Designing a nanobody against a RelE/StbE family toxin

The target is a bacterial type II toxin-antitoxin system mRNA interferase toxin of the RelE/StbE family.

Target sequence: MEIIWGSSFKKAYKKITKADPQLKNKIIKCLGLFANDPFHSSLNTHKLSGKLKDLWAFSVDNDCRVVFNFLDDGNVIMVDIGKHDEVY

Starting nanobody, numbered sequentially along the chain: QVQLVESGGGSVQAGGSLRLSCAASGSIGSFEAMGWYRQAPGKQRELVAAILSNGIPFYADFVKGRFTISRDNAKNTVYLQMNSLKPEDTAVYYCKAIRSDPKNPGGYYTYWGQGTQVTVSS

Predicted starting complex, target first:
């Protein structure tokens, strides 16, 4: 499984890790877990509802989530990252 | 309320085949994903294969085309066809399902089965 970084995710990642440098290590650790098992229990992977109903999310910590989608080839694309209230 | 019951485990010689089944008490179409995990003694539980509600499968790298995950909505069952089994495949195999919590947007439920033993002898 390859993790593709979308352009919006790259921008959001730079912004959030500049504002909170301690989060960078947590994100990298979670991406490692995700690459081995996107449904690892610590990630709380789930499908989104409402405006984002075709997308998925996993948690970096209690406040930070990554928005992503599964591709038809079994790879994933990261779409956005932010604090819980910012990404829905 | 949701129950997952695995079956189809057993003992086989290396090179053999087994088919695991995971029967759910509710419609499997209501789960966003279902899958198989395994745990050998002294090791952490690891993903083997998963299948999304839209039918997209995922496989761990060690599977290398030997296993196939599938689902049968009419029977509320997810299958793992295991071919070309190796001694290192010896483990307890667990079924897992994930469902969104309809009362809490962003919430989720995880369900596990009790496990079924697979033993592959050389």
């Amino acid at each position: 499984m390859e993790i593709i970084w979308g352009s919006s995710f790259k921008k959001a990642y730079k912004k959030i890790t500049k504002a909170d440098p301690q989060l960078k290590n947590k994100i990298i650790k979670c991406l490692g877990l995700f690459a081995n098992d996107p449904f690892h229990s610590s990630l709380n992977t789930h499908k989104l509802s409402g405006k984002l109903k075709d997308l998925w999310a996993f948690s970096v910590d209690n406040d930070c989530r990554v928005v992503f989608n599964f591709l038809d080839d079994g790879n994933v694309i990261m779409v956005d990252i932010g604090k819980h209230d910012e990404v829905y | 309320q949701v129950q997952l019951v695995e079956s189809g485990g057993g003992s086989v010689q290396a090179g053999g085949s087994l088919r695991l089944s995971c029967a759910a008490s509710g419609s499997i179409g209501s789960f966003e994903a279902m899958g198989w995990y395994r745990q050998a003694p002294g090791k952490q539980r690891e993903l083997v294969a998963a299948i999304l509600s839209n039918g997209i499968p995922f496989y761990a790298d060690f599977v290398k085309g030997r296993f196939t995950i599938s689902r049968d909505n009419a029977k509320n069952t997810v299958y793992l066809q295991m071919n070309s089994l190796k001694p290192e495949d010896t483990a307890v195999y667990y079924c897992k399902a994930i469902r969104s919590d309809p009362k809490n947007p962003g919430g989720y439920y995880t369900y596990w089965g009790q496990g079924t033993q697979v033993t592959v002898s050389s």

All structures and binding changes described here are computed predictions, not experimental observations.

What happens when the binder takes F58N in CDR2 together with I98K in CDR3? The starting design has no reliable pose, so neither old residue has known contacts. This candidate is predicted to bind worse, and the start remains the incumbent. Both substitutions trade a hydrophobic side chain for a polar one, but the pose is still uncertain and their effects cannot be separated.

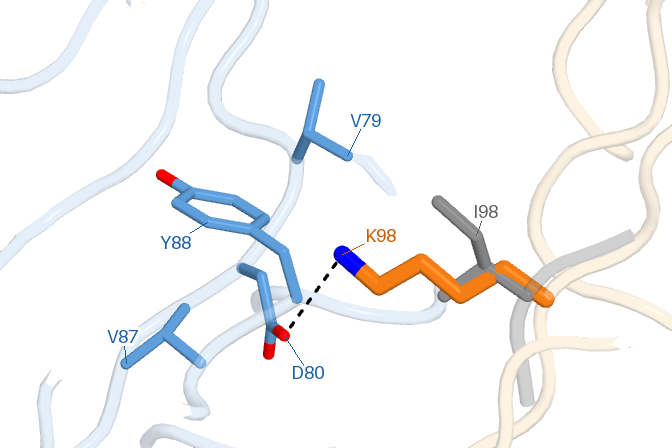
I98K, with the old binder laid onto the new pose, near target V79, D80, V87 and Y88; in close-ups the old side chain is gray, the new one orange and target residues blue. The close-ups each come from a single predicted structure, whose polar contacts are dashed; the description keeps to bonds found in a majority of the models.

How does I56R in CDR2 fare? The binder's I56 likewise has no dependable placement against the target. Predicted binding is worse. The arginine version also lacks a trustworthy pose, leaving no contacts to explain the result.

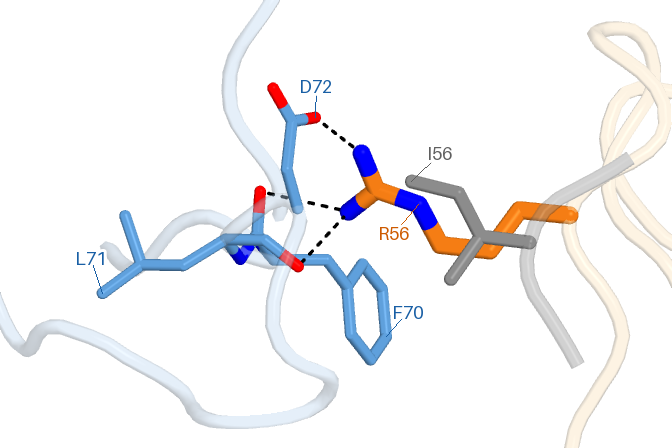
I56R with target F70, L71 and D72.

What does G106D do in CDR3? The glycine has neither a side chain nor known contacts. The candidate is predicted to bind better and becomes the incumbent. A credible pose emerges, in which D106 forms a salt bridge with target R65, hydrogen bonds to target H46, H84 and Y88, and rests against Y88. Its backbone also bonds to H46. A carboxylate suits this cluster of positive charge and hydrogen-bond donors, and probably anchors the loop.

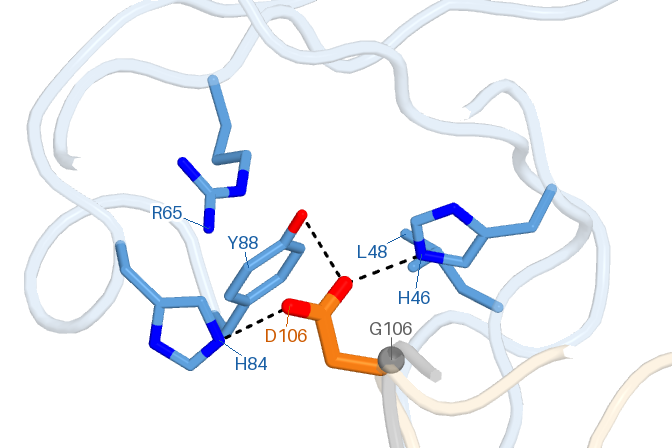
G106D with target H46, L48, R65, H84 and Y88.

What comes of pairing L52M with P102L? In CDR2, L52 lies against the target's aromatic F39, W56 and F70, while P102 in CDR3 only grazes target S49. The pair is predicted to bind far worse, and the pose becomes uncertain again. Methionine may fit the aromatic patch poorly, or losing proline may loosen the loop; either could be responsible.

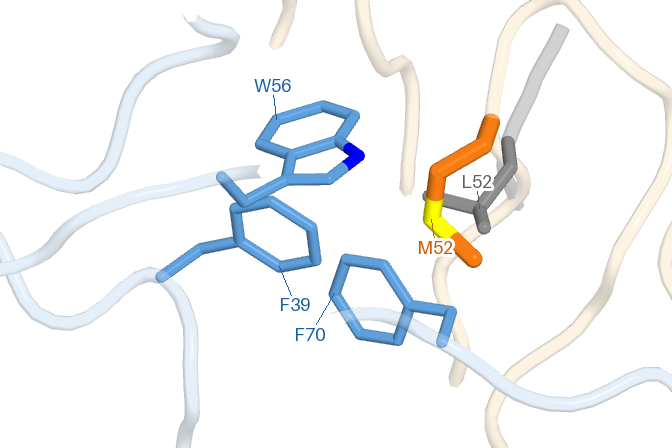
L52M with target F39, W56 and F70.

How about Y108V in CDR3? The tyrosine hydrogen bonds to target N44 and leans on both N44 and H46. With valine the design is predicted to bind better, so it takes over as incumbent. V108 still touches both residues, and binder P105 gains a backbone hydrogen bond to target H46. Hydrogen bonds are lost too, including those from binder Y37 to the target's F39 backbone and from binder D106 to H46. The contacts give no clear explanation, though a smaller side chain may let the loop settle more comfortably.

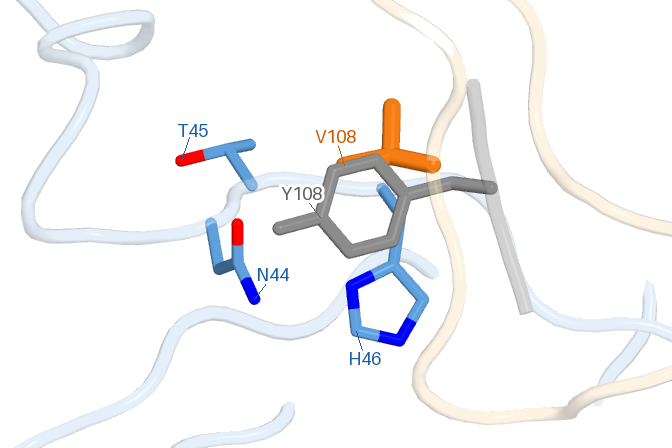
Y108V with target N44, T45 and H46.

What is the effect of G107L next door? The glycine just brushes target H46. This candidate is predicted to bind worse. Leucine finds no lasting contact, and the hydrogen bonds from binder S100 to the target's K47 backbone and from binder P105 to target H46 disappear. The loop may need glycine's flexibility to take its bound shape.

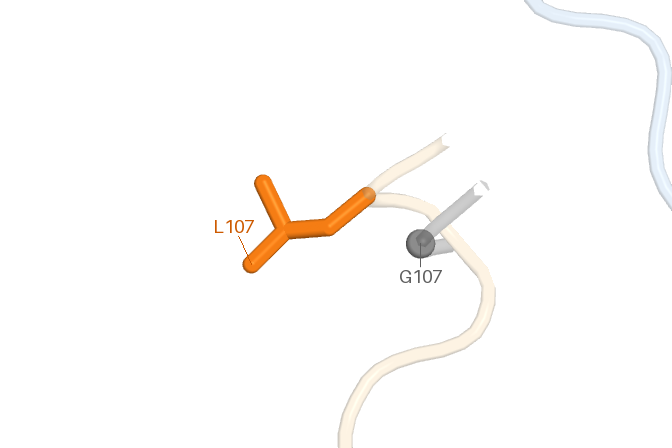
G107L, with no target residue close enough to be drawn.

What follows from D106A? The incumbent's aspartate pairs with target R65, hydrogen bonds to H84 and Y88, and packs against Y88. The model predicts worse binding. Alanine makes only a backbone hydrogen bond to target N44, which seems a poor replacement for the carboxylate's network.

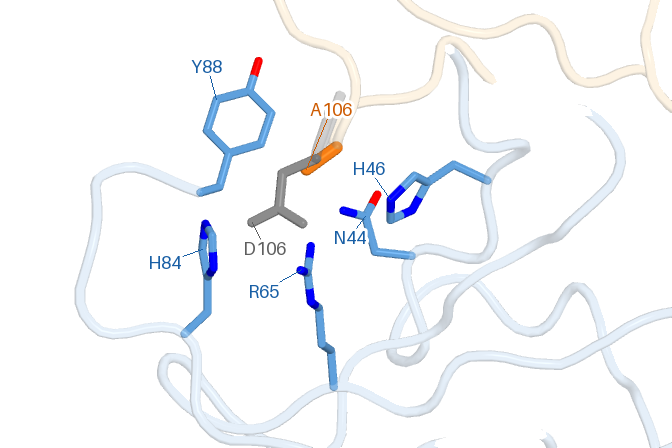
D106A with target N44, H46, R65, H84 and Y88.

And D106I? This puts a branched hydrocarbon in place of the same aspartate, the partner of target R65, H84 and Y88. It too is predicted to bind worse. Isoleucine rests on target H46, but the salt bridge and side-chain hydrogen bonds are gone, as is binder P105's bond to H46. Nonpolar packing apparently cannot make up for them.

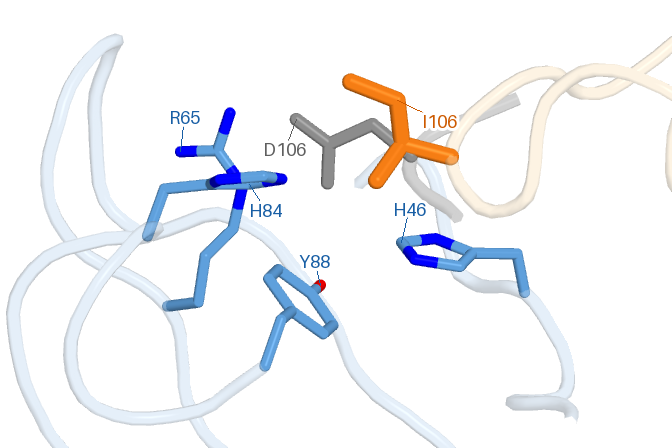
D106I with target H46, R65, H84 and Y88.

How does the binder respond to S100D in CDR3? The serine hydrogen bonds to the backbone of target K47. Binding is predicted to be worse. Aspartate touches K47 but loses that bond and forms no salt bridge. The serine hydroxyl can donate a hydrogen bond and a carboxylate cannot, which may matter more here than the nearby positive charge.

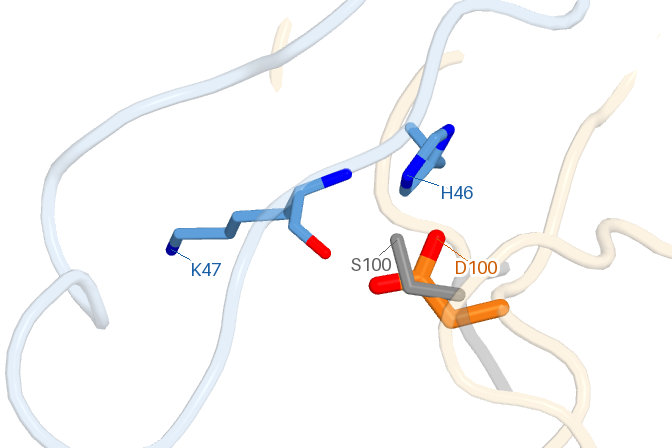
S100D with target H46 and K47.

What if S100Y and D106E come together? The serine bonds to the target's K47 backbone, and the aspartate engages target R65, H84 and Y88. This combination is predicted to bind far worse. E106 preserves the aspartate's interactions, adding contact with target H46 and a backbone bond to N44. Y100, however, has no stable partner, binder E32 leaves target K47, and binder P105 loses its bond to H46. The bulky tyrosine is a plausible cause, but neither substitution is tested alone.

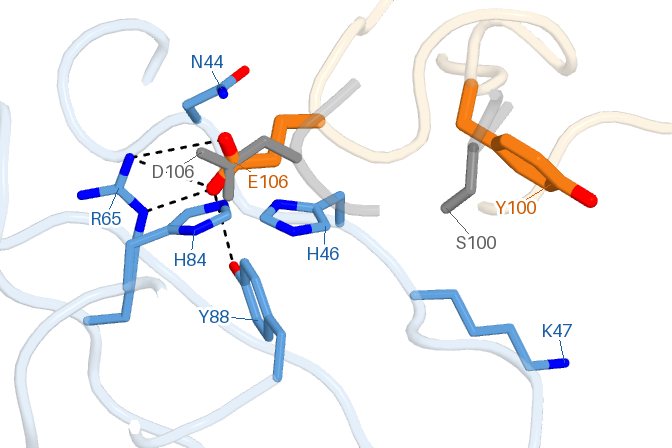
D106E and S100Y with target N44, H46, K47, R65, H84 and Y88.

Where does F58R in CDR2 lead? The phenylalanine sits against target M1, F70 and G74. The prediction is for far worse binding. Arginine still touches M1 and F70 and adds a hydrogen bond to the G74 backbone. That bond probably fails to repay the cost of drawing a charged group out of water onto a largely nonpolar surface.

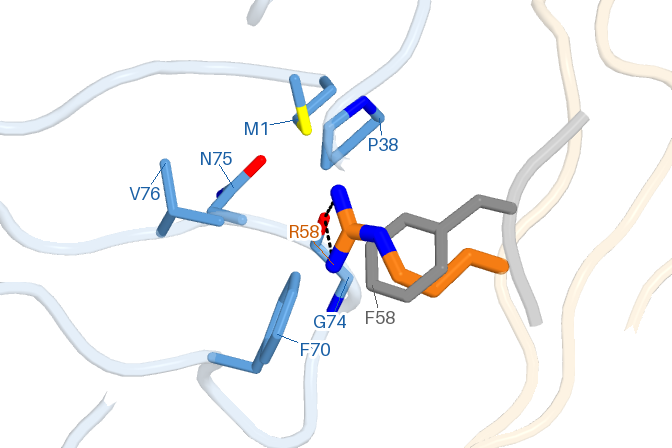
F58R with target M1, P38, F70, G74, N75 and V76.

What does P105S do in CDR3? The proline hydrogen bonds to target H46 through its backbone. Predicted binding is about the same, and the incumbent stays. Serine makes the same bond, suggesting that the main chain matters more here than the ring.

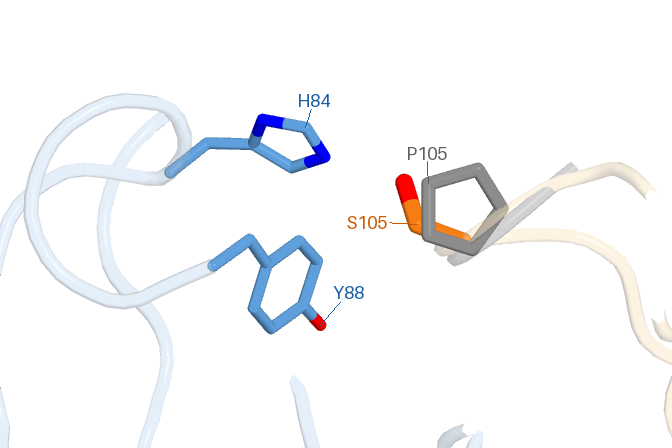
P105S with target H84 and Y88.

How does D106Y compare? An aromatic ring replaces the aspartate that holds target R65, H84 and Y88. The candidate is predicted to bind far worse. Tyrosine packs against Y88 and makes a backbone bond to target N44, but gives up the salt bridge and side-chain hydrogen bonds. Like alanine and isoleucine it lacks the charge, and its bulk may add a further penalty.

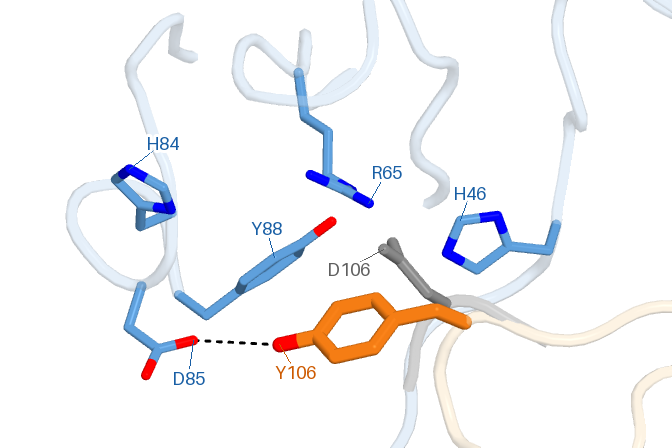
D106Y with target H46, R65, H84, D85 and Y88.

What about I98F combined with D106E? Binder I98 lies on target F39, and D106 is tied to target R65, H84 and Y88. Together the substitutions are predicted to bind worse. F98 contacts target W56 instead of F39, while E106 again keeps the acidic network and adds contacts with target H46 and N44. Either the larger ring or the longer acid could strain the fit; the contacts do not say which.

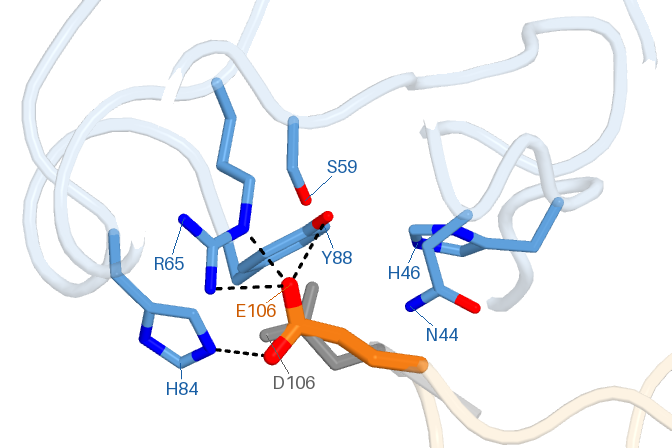
D106E with target N44, H46, S59, R65, H84 and Y88.

What is the result of F58I? The ring being replaced touches target M1, F70 and G74. The candidate is predicted to bind better and is the new incumbent. Isoleucine keeps F70 and trades M1 and G74 for target F39, while binder D106 gains packing against target H84. Set beside the arginine result, this suggests that a compact hydrophobic side chain suits the surface formed by F39 and F70.

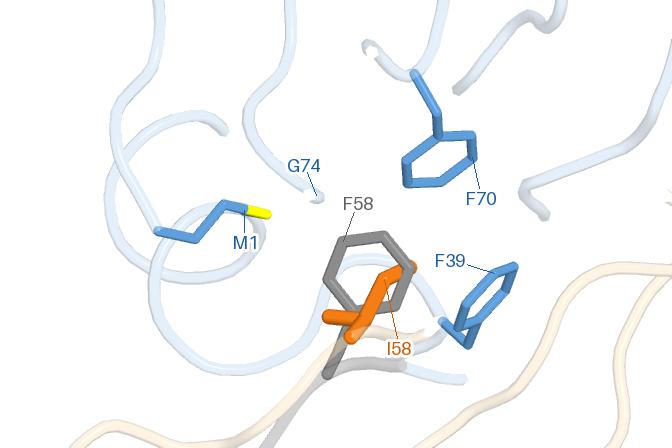
F58I with target M1, F39, F70 and G74.

What does E32Q do in CDR1? The glutamate rests against target K47 and W56. Predicted binding is essentially unchanged, and the substitution is not kept. Glutamine retains both contacts and hydrogen bonds to the K47 backbone. Elsewhere, binder V108 shifts from target N44 to H46, and binder I58 loses target F39. A negative charge appears dispensable at this position.

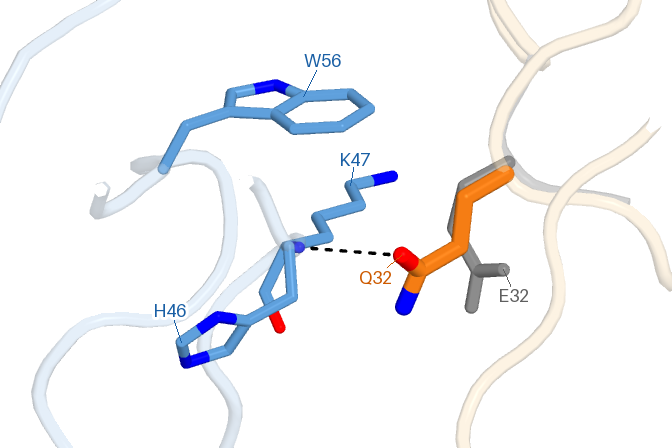
E32Q with target H46, K47 and W56.

And E32R? The same glutamate, lying on target K47 and W56, now gives way to a positive residue. This design is predicted to bind far worse. Arginine touches both but brings its charge close to that of K47. Binder D106 also loses its packing on target H84 and Y88, and binder V108 leaves target N44. Since neutral glutamine is tolerated, repulsion is the likely explanation.

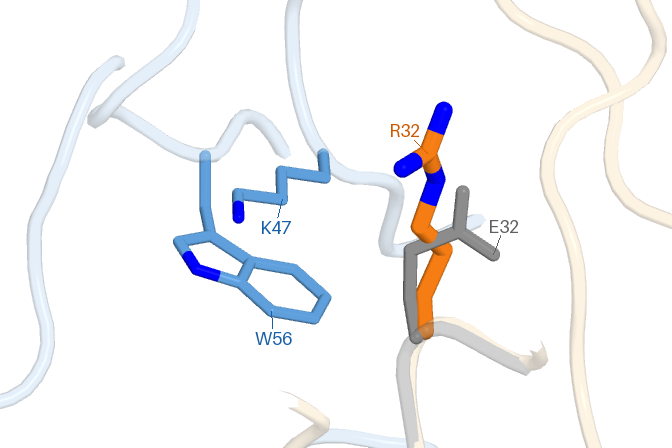
E32R with target K47 and W56.

How does I98V fare in CDR3? The isoleucine packs against target F39. Binding is predicted to stay much the same, so the incumbent is retained. The shorter valine has no persistent target contact. Binder I58 loses target F39 and binder D106 loses its packing on target Y88, while binder V108 gains target H46. The isoleucine's contact seems to contribute little.

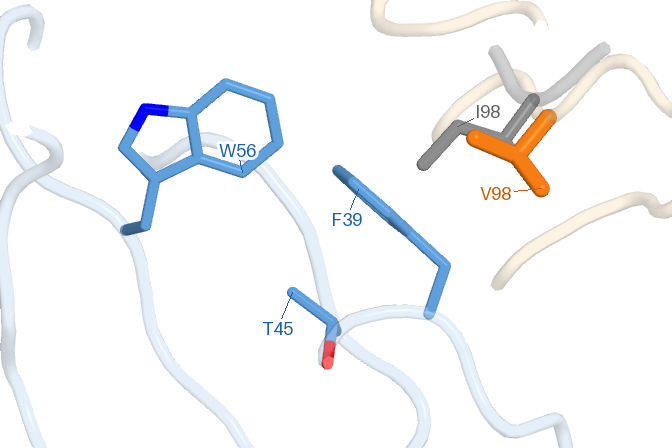
I98V with target F39, T45 and W56.

What happens with S53D in CDR2 and T110E in CDR3? The serine only skims target K47, and the threonine has no regular partner. The pair is predicted to bind better and becomes the incumbent. D53 forms a salt bridge with K47, and E110 hydrogen bonds to and rests against target S41, although binder D106 loses its packing on target Y88. Both acids find suitable partners, so either or both may account for the gain.

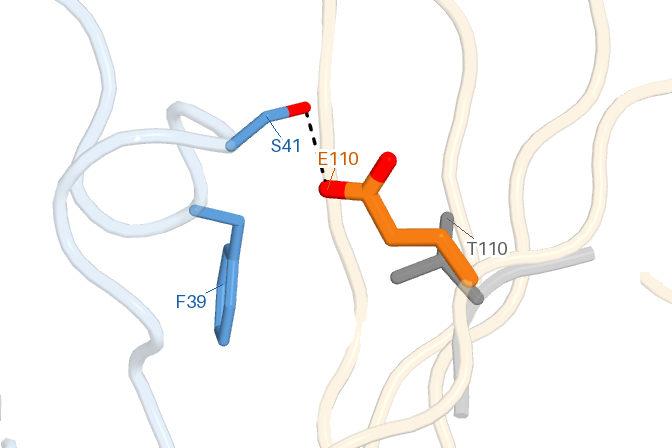
T110E with target F39 and S41.

That candidate is the best overall. It carries S53D, F58I, G106D, Y108V and T110E, has a confidently modelled interface, and is predicted to bind far better than the start.

Final sequence: QVQLVESGGGSVQAGGSLRLSCAASGSIGSFEAMGWYRQAPGKQRELVAAILDNGIPIYADFVKGRFTISRDNAKNTVYLQMNSLKPEDTAVYYCKAIRSDPKNPDGVYEYWGQGTQVTVSS

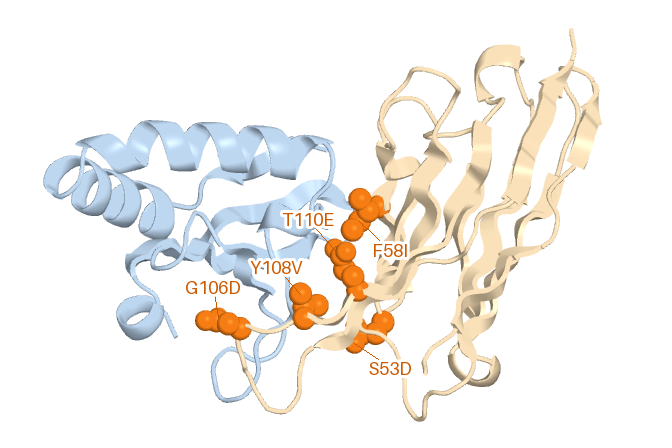
The final complex, with the target pale blue, the binder pale orange and side chains that differ from the start as orange spheres.

What does this target want from a binder? The predictions favor an aspartate at binder position 106, facing target R65, H84 and Y88. Alanine, isoleucine and tyrosine all fare worse there, and glutamate appears only in unfavorable pairs. In the surrounding loop they favor serine at 100, glycine at 107 and valine over tyrosine at 108, while 105 accepts proline or serine.

The target's aromatic F39, W56 and F70 form a second site, where the predictions favor medium-sized hydrophobic residues: leucine at binder 52 and isoleucine, rather than phenylalanine or arginine, at 58. Binder A33, A50 and I98 also cover F39, though 98 tolerates valine. Framework residues add to the modelled interface, with binder Y37 and L47 meeting target D37, and binder D61 and K96 bonding to the backbone of target M1 and F39, respectively.

Near target K47, the predictions favor glutamate or glutamine at binder 32. They also favor aspartate at 53 together with glutamate at 110, which reaches target S41. They count against positive charge at binder 32 or 58, added bulk at 107, and removing the acid at 106.